# Shaping a nanobody against a DUF551 protein

The target is a DUF551 domain-containing protein from Pasteurellaceae, possibly represented here by a single domain. Its binding site combines aromatic side chains on strands with loops bearing polar, charged and hydrophobic residues.

Target sequence: MESPELVEHNGWIKCTDKLPTLRPTGSSTWVLLWGLEEETDNEETMFQGFMFKGGIFYSESGKCHQVTHWQPLPSPPVTK

Starting binder, a 118-residue nanobody: QVQLQESGGGLVQAGGSLRLSCAASGTSASRLSFGWYRQAPGKERELVAGILILGNTFYADSVKSRFTISRDNAKNTVYLQMNSLKPEDTAVYYCAASYRRFLQEDYWGQGTQVTVSS

Modelled complex:
Amino acid sequence: MESPELVEHNGWIKCTDKLPTLRPTGSSTWVLLWGLEEETDNEETMFQGFMFKGGIFYSESGKCHQVTHWQPLPSPPVTK
Amino acid sequence: QVQLQESGGGLVQAGGSLRLSCAASGTSASRLSFGWYRQAPGKERELVAGILILGNTFYADSVKSRFTISRDNAKNTVYLQMNSLKPEDTAVYYCAASYRRFLQEDYWGQGTQVTVSS
């Protein structure tokens, strides 16, 4: 009965509504993240990362400061 | 072709230390991300430590502060220093690596047994 209203317009999912699925090895796949990547960042932006068990997000820069939304990575472009 | 060979496992008493090595061949280790995984009998393989291409490291809570992952590019080798070992650390330990992204492991070693007696 629950509707898909948790999926926001433009595909972002709030971390308070749902977190990325962890693989049995304890980490998610890589996903798009929205938030503050580093403690010194003043404006939210999009970046790539993954979630490790315990609900902690990481990017190539290390542990992320504050992540509020995520979504799956887009499929490769269709060309031609 | 990239190949990974683990070594350094063995039998150790609780509280002891071991250093595992993962020798890479077929490419420079500096081009790879690495993870150490472990699998105890009857359990799923779990990631315990990782080192990203840029050098950032992370650890599972169960091994944090006791285990340290490091990379020596001159020797084309990744290490897992395991201190303050506990019986629950007993497992086969696997090294895995990827060119593209950490967690998209393309290459796996054969594993090395670590047994911690109480």

Numbering runs sequentially along each chain, without an antibody scheme. Nothing here is measured; structures and outcomes alike are computed.

Initially, the binder's CDR2 meets target Phe50, Phe52, Tyr58 and the loop around Glu60, while CDR3 lies by target Arg23, Trp30, Gln48 and Phe50. Each round edits the template, meaning the best design so far.

## Round 1

What happens to predicted affinity when p.Leu54His and p.Gln104Glu are introduced into the binder?

Prediction: Affinity rises, and both edits enter the template. In CDR2, His54 only grazes target Glu60, as leucine does. In CDR3, Glu104 brushes target Trp30, whereas glutamine has no lasting partner. Binder Asn56 stops resting on target Gly62. These contacts do not explain the gain.

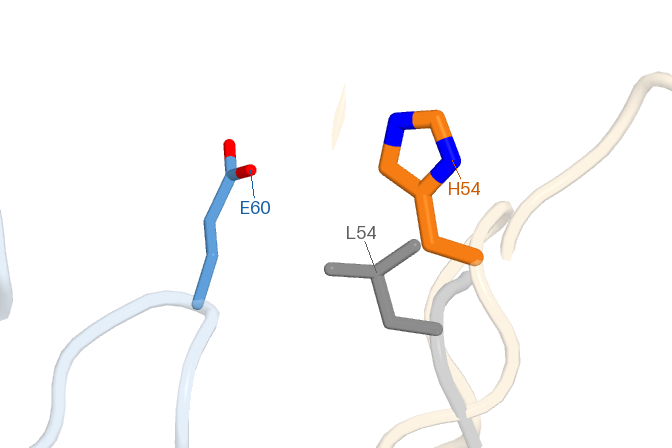
The p.Leu54His edit beside target Glu60, with the old side chain gray, the new one orange and the target blue. Here and below, any dashes link polar atoms that lie close in one sampled model; the text counts only contacts that most of the models share.

## Round 2

If the binder carried p.Phe58Ile and p.Arg101Ser, would its modelled binding get stronger?

Prediction: No, it would weaken greatly. In the template, Phe58 of CDR2 lies against target Phe50, Phe52 and Tyr58, an aromatic patch. Arg101 of CDR3 rests on target Trp30 and hydrogen-bonds to target Gln48. Smaller side chains may lose this support, but the variant cannot be placed reliably.

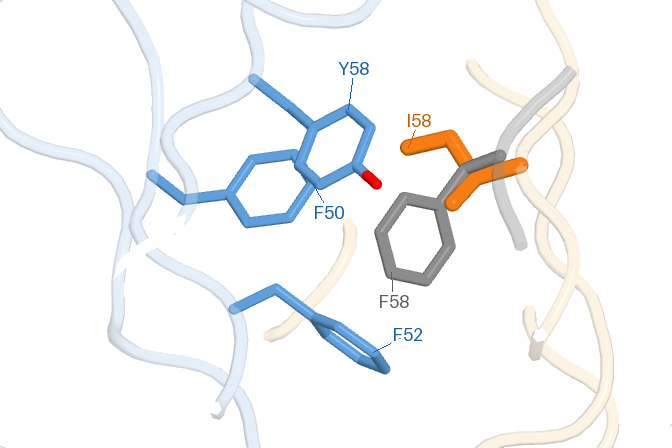
The p.Phe58Ile edit with target Phe50, Phe52 and Tyr58.

## Round 3

Are p.Leu52Lys, p.His54Tyr and p.Arg101Phe likely to strengthen binding?

Prediction: No, they probably weaken it severely. They replace the binder's Leu52 and His54, both beside target Glu60, and remove the arginine that reaches target Gln48. No trustworthy binding geometry emerges, so the new contacts are unknown.

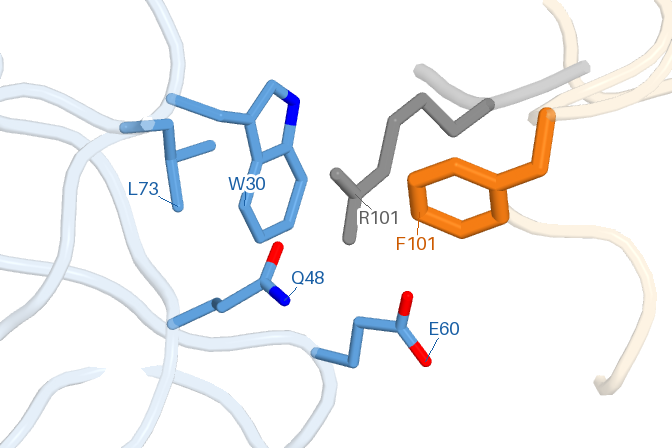
The p.Arg101Phe edit with target Trp30, Gln48, Glu60 and Leu73.

## Round 4

What happens to predicted affinity with p.Leu52Phe?

Prediction: Affinity rises sharply, and the edit joins the template. Leucine at this CDR2 position leans on target Glu60; phenylalanine keeps that contact and also reaches target Trp30. The larger, flat ring plausibly fills the space between them better, although binder Asn56 loses its packing against target Ser61.

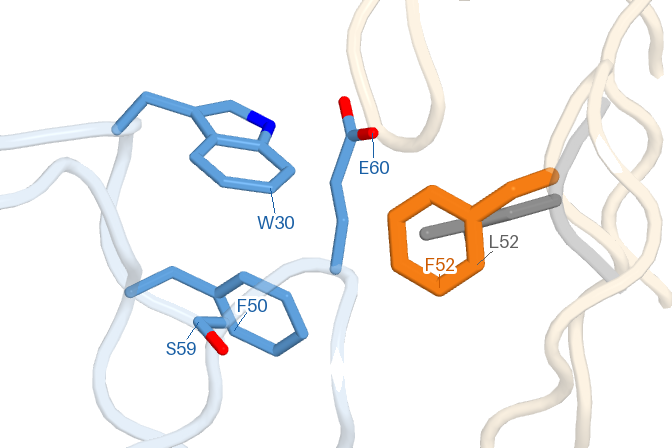
The p.Leu52Phe edit with target Trp30, Phe50, Ser59 and Glu60.

## Round 5

If the binder carried p.Ile53Arg, p.Phe58Leu and p.Phe102Leu, would its modelled binding get stronger?

Prediction: No, it would become much weaker. Binder position 53 has no stable partner before or after, and Leu58 still meets the aromatic patch. In CDR3, Leu102 keeps the backbone hydrogen bond to target Trp30 but loses the ring's contact with target Phe50. Binder Leu103 also loses its backbone hydrogen bond to target Arg23.

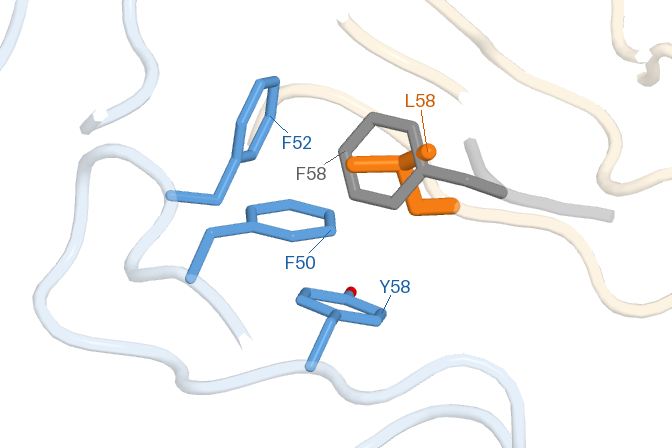
The p.Phe58Leu edit with target Phe50, Phe52 and Tyr58.

## Round 6

Is p.Phe58Leu alone likely to strengthen binding?

Prediction: No, it probably weakens it. Leucine touches the same aromatic patch, but contacts shift elsewhere. Binder Phe52 reaches target Phe50, binder Asn56 hydrogen-bonds to the backbone of target Ser61, and binder Leu103 loses its bond to target Arg23. In this template, the smaller side chain may let the interface settle less favorably.

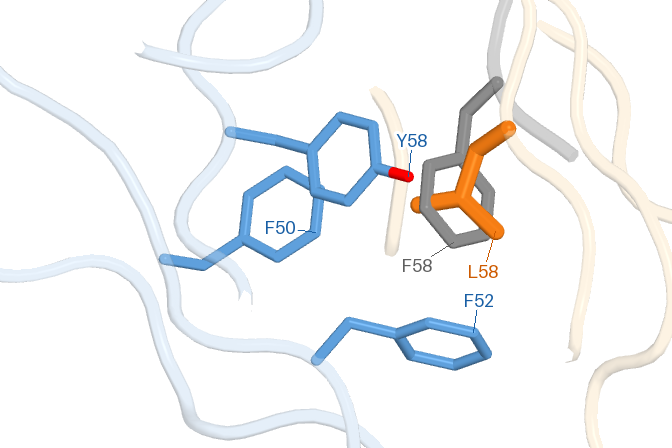
The p.Phe58Leu edit beside target Phe50, Phe52 and Tyr58.

## Round 7

What happens to predicted affinity when p.Phe52Gly and p.Glu104Asp are introduced?

Prediction: Affinity falls. Lacking a side chain, binder Gly52 gives up the contacts with target Trp30 and Glu60. Binder Asp104 skims that tryptophan much as glutamate does, so the missing ring is the likelier cause, though it is not tested alone.

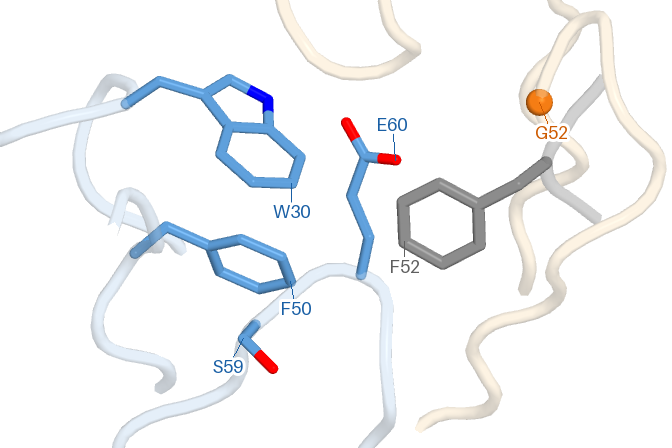
The p.Phe52Gly edit with target Trp30, Phe50, Ser59 and Glu60.

## Round 8

If the binder carried p.Asn56Asp, p.Arg101Gln and p.Phe102Met, would its modelled binding get stronger?

Prediction: No, it would weaken drastically. The template's Asn56 hydrogen-bonds to the backbone of target Glu60. Adding negative charge there while removing arginine's positive charge may suit this acidic loop poorly, and methionine removes a ring from beside target Phe50. The variant's placement is too uncertain to check these ideas.

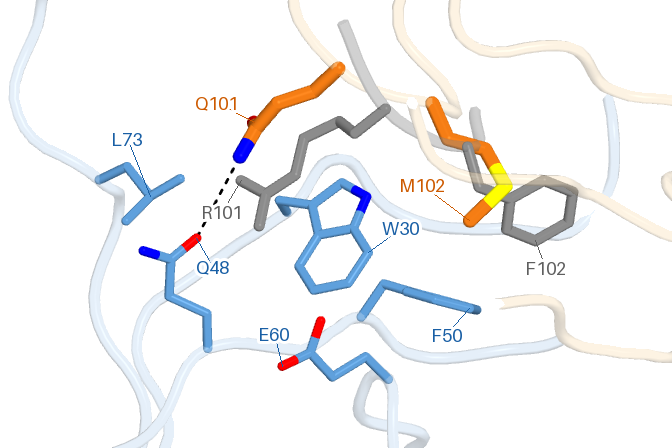
The p.Arg101Gln and p.Phe102Met edits with target Trp30, Gln48, Phe50 and Glu60.

## Round 9

Are p.Ile53Arg and p.Phe58Leu likely to strengthen binding?

Prediction: No, they probably weaken it. Unlike isoleucine, binder Arg53 just reaches target Glu60. Otherwise the shifts repeat round 6, including the lost bond to target Arg23, so arginine does not appear to compensate for Leu58 here.

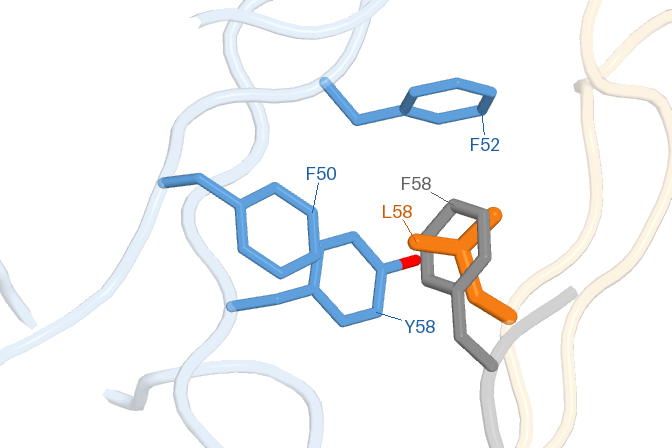
The p.Phe58Leu edit near target Phe50, Phe52 and Tyr58.

## Round 10

What happens to predicted affinity with p.Asn56Lys, p.Arg101Leu and p.Phe102Leu?

Prediction: Affinity falls steeply. The hydrogen bond from binder position 56 moves along the target backbone from Glu60 to Ser61. Binder Leu101 still touches target Trp30, but its nonpolar side chain cannot hydrogen-bond to target Gln48. Binder Leu102 loses contact with target Phe50.

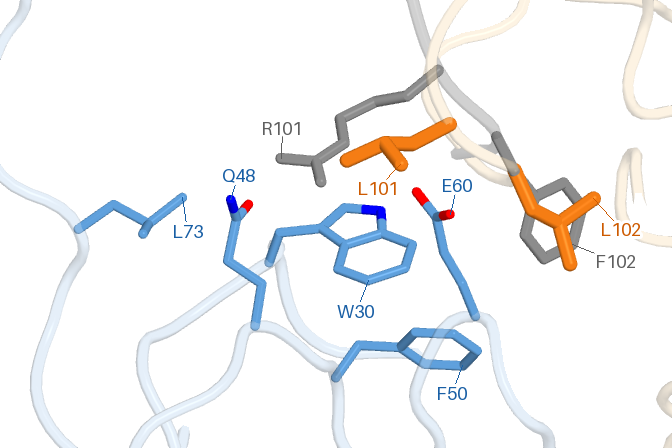
The p.Arg101Leu and p.Phe102Leu edits with target Trp30, Gln48 and Phe50.

## Round 11

If the binder carried only p.Phe102Leu, would its modelled binding get stronger?

Prediction: No, binding would stay about the same, and the template is unchanged. Packing against target Phe50 disappears, while the backbone hydrogen bond to target Trp30 survives. The ring seems dispensable, suggesting that the losses in rounds 5 and 10 involve the accompanying edits.

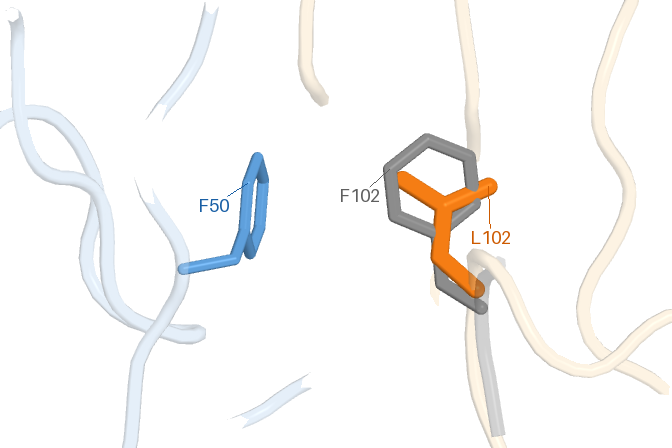
The p.Phe102Leu edit with target Phe50.

## Round 12

Are p.Phe58Leu, p.Phe102Lys and p.Leu103Gln likely to strengthen binding?

Prediction: No, they probably weaken it greatly. Binder Leu58 stays on the aromatic patch, but Lys102 makes no lasting contact, perhaps because charge suits this hydrophobic spot poorly. Binder Gln103 leaves target Arg23, Ser27 and Phe50, lying against Thr29 and Trp30 and bonding to the latter's backbone. Binder Arg101 loses its bond to target Gln48, another hint that CDR3 shifts.

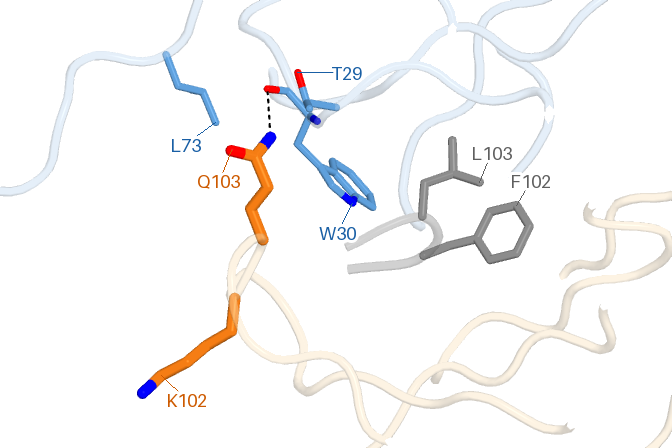
The p.Leu103Gln and p.Phe102Lys edits with target Thr29, Trp30 and Leu73.

## Round 13

What happens to predicted affinity when p.Phe58Leu, p.Phe102Leu and p.Leu103Gly are introduced?

Prediction: Affinity rises, and all three edits enter the template. Binder Leu58 holds the aromatic patch, and Leu102 keeps its bond to target Trp30. Binder Gly103 sheds leucine's packing but retains the backbone bond to target Arg23, which every earlier Leu58 variant loses. Binder Phe52 gains target Phe50, Tyr58 and Ser59, while binder Asn56 loses its bond to target Glu60.

Neither new leucine helps alone, so glycine's small size and flexibility may let the combination fit.

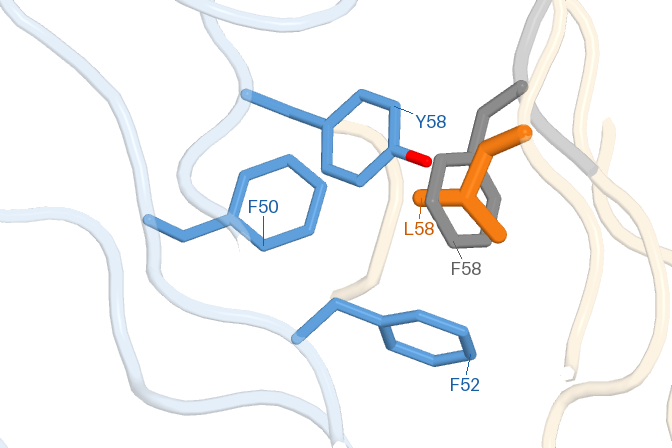
The p.Phe58Leu edit alongside target Phe50, Phe52 and Tyr58.

## Round 14

If the binder carried p.Ile53Arg, p.His54Gly and p.Asn56Ala, would its modelled binding get stronger?

Prediction: Yes, it would, and this variant becomes the template. Where isoleucine has no stable partner, binder Arg53 forms a salt bridge with target Glu60, and Gly54 gives up histidine's faint contact there. Binder Ala56 loses a hydrogen bond to the backbone of target Ser61 and only brushes that loop. Smaller neighbors may allow the charge pairing absent in rounds 5 and 9, although CDR3 also differs.

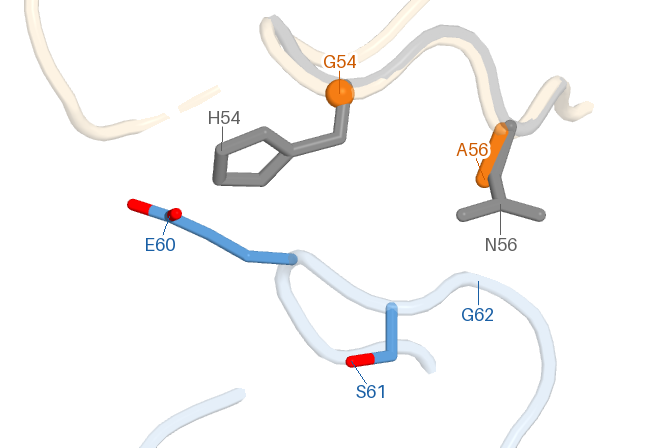
The p.Asn56Ala and p.His54Gly edits with target Glu60, Ser61 and Gly62.

## Round 15

Are p.Phe52Tyr, p.Arg101Ile and p.Gly103Leu likely to strengthen binding?

Prediction: No, they probably weaken it severely. The template's Phe52 nestles among target Trp30, Phe50, Tyr58, Ser59 and Glu60, possibly leaving no room for a hydroxyl. CDR3 also loses a charge and its flexible glycine. Without a dependable model of the complex, the cause remains open.

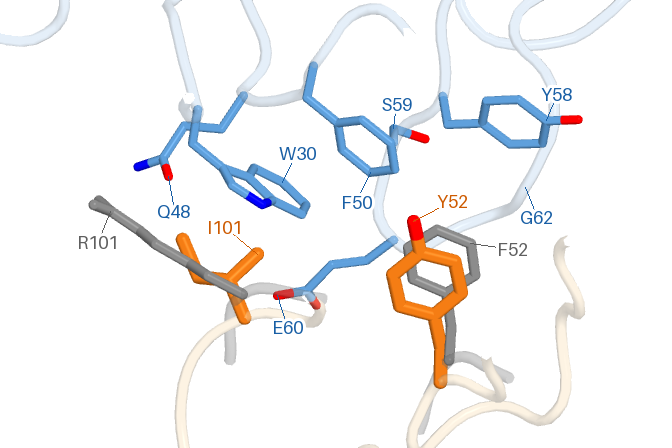
The p.Phe52Tyr and p.Arg101Ile edits with target Trp30, Gln48, Phe50, Tyr58 and Glu60.

## Round 16

What happens to predicted affinity with p.Leu58Phe, p.Arg101Lys and p.Leu102Phe?

Prediction: Affinity falls sharply. Binder Phe102 regains target Phe50, but binder Phe58 loses it, and binder Phe52 parts from target Trp30 and Tyr58. The restored rings may crowd one another. Binder Lys101 preserves the charge and the contact with target Trp30, yet lacks arginine's flat end group, which may also matter.

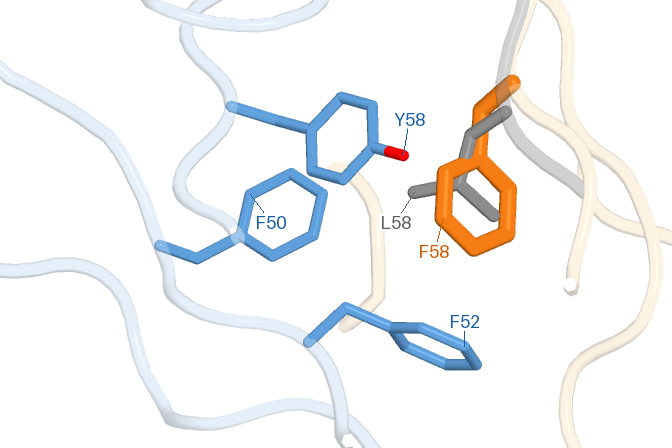
The p.Leu58Phe edit with target Phe50, Phe52 and Tyr58.

## Round 17

If the binder carried p.Phe52Leu, p.Leu58Arg and p.Arg101Val, would its modelled binding get stronger?

Prediction: No, it would become far weaker. The edits remove CDR2's well-packed ring, put charge where the binder meets the aromatic patch, and shorten a side chain resting on target Trp30. Each could hurt, but no reliable arrangement emerges to show the new contacts.

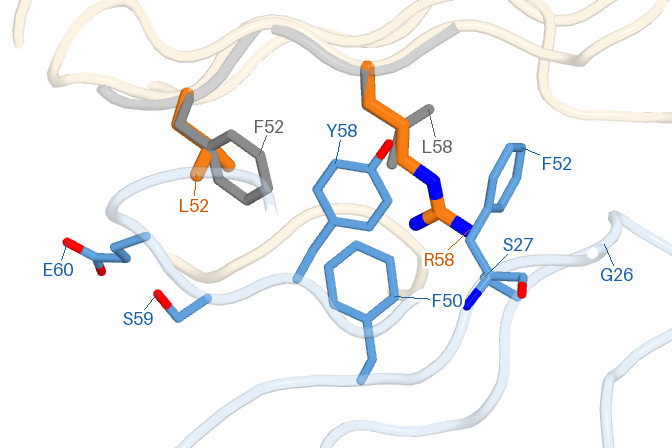
The p.Leu58Arg and p.Phe52Leu edits with target Phe50, Phe52, Tyr58 and Glu60.

## What the target wants

The best design comes from round 14 and is predicted to bind far better than the start. It carries p.Leu52Phe, p.Ile53Arg, p.Leu54Gly, p.Asn56Ala, p.Phe58Leu, p.Phe102Leu, p.Leu103Gly and p.Gln104Glu.

Final sequence: QVQLQESGGGLVQAGGSLRLSCAASGTSASRLSFGWYRQAPGKERELVAGIFRGGATLYADSVKSRFTISRDNAKNTVYLQMNSLKPEDTAVYYCAASYRRLGEEDYWGQGTQVTVSS

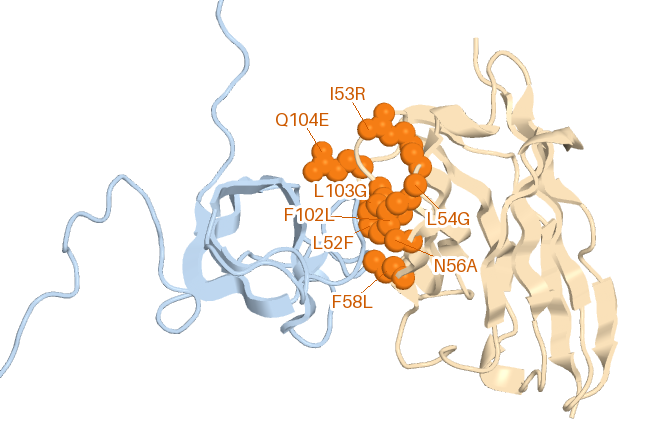
The final complex, with the target pale blue, the binder pale orange and side chains that differ from the start as orange spheres.

In CDR2, the predictions most clearly favor phenylalanine at 52, between target Trp30 and Glu60. They also favor a hydrophobic residue at binder position 58 against the aromatic patch, and Arg53 paired with target Glu60, accompanied by small binder residues at 54 and 56.

In CDR3, they favor Arg101 and Glu104 against target Trp30, with Leu102 and Gly103 making backbone hydrogen bonds to target Trp30 and Arg23, respectively. The unedited framework adds modelled support: its Tyr37 and Leu47 meet target Thr25, its Leu47 and Ala60 cover target Phe52, and its Glu46 pairs with target Lys53.

The predictions discourage replacing binder Arg101, since every such variant fares far worse, though always alongside other edits. With the same caveat, they disfavor positive charge at binder positions 52, 58 or 102. Leucine at 58 is disfavored as a lone edit and favored in combination with Leu102 and Gly103.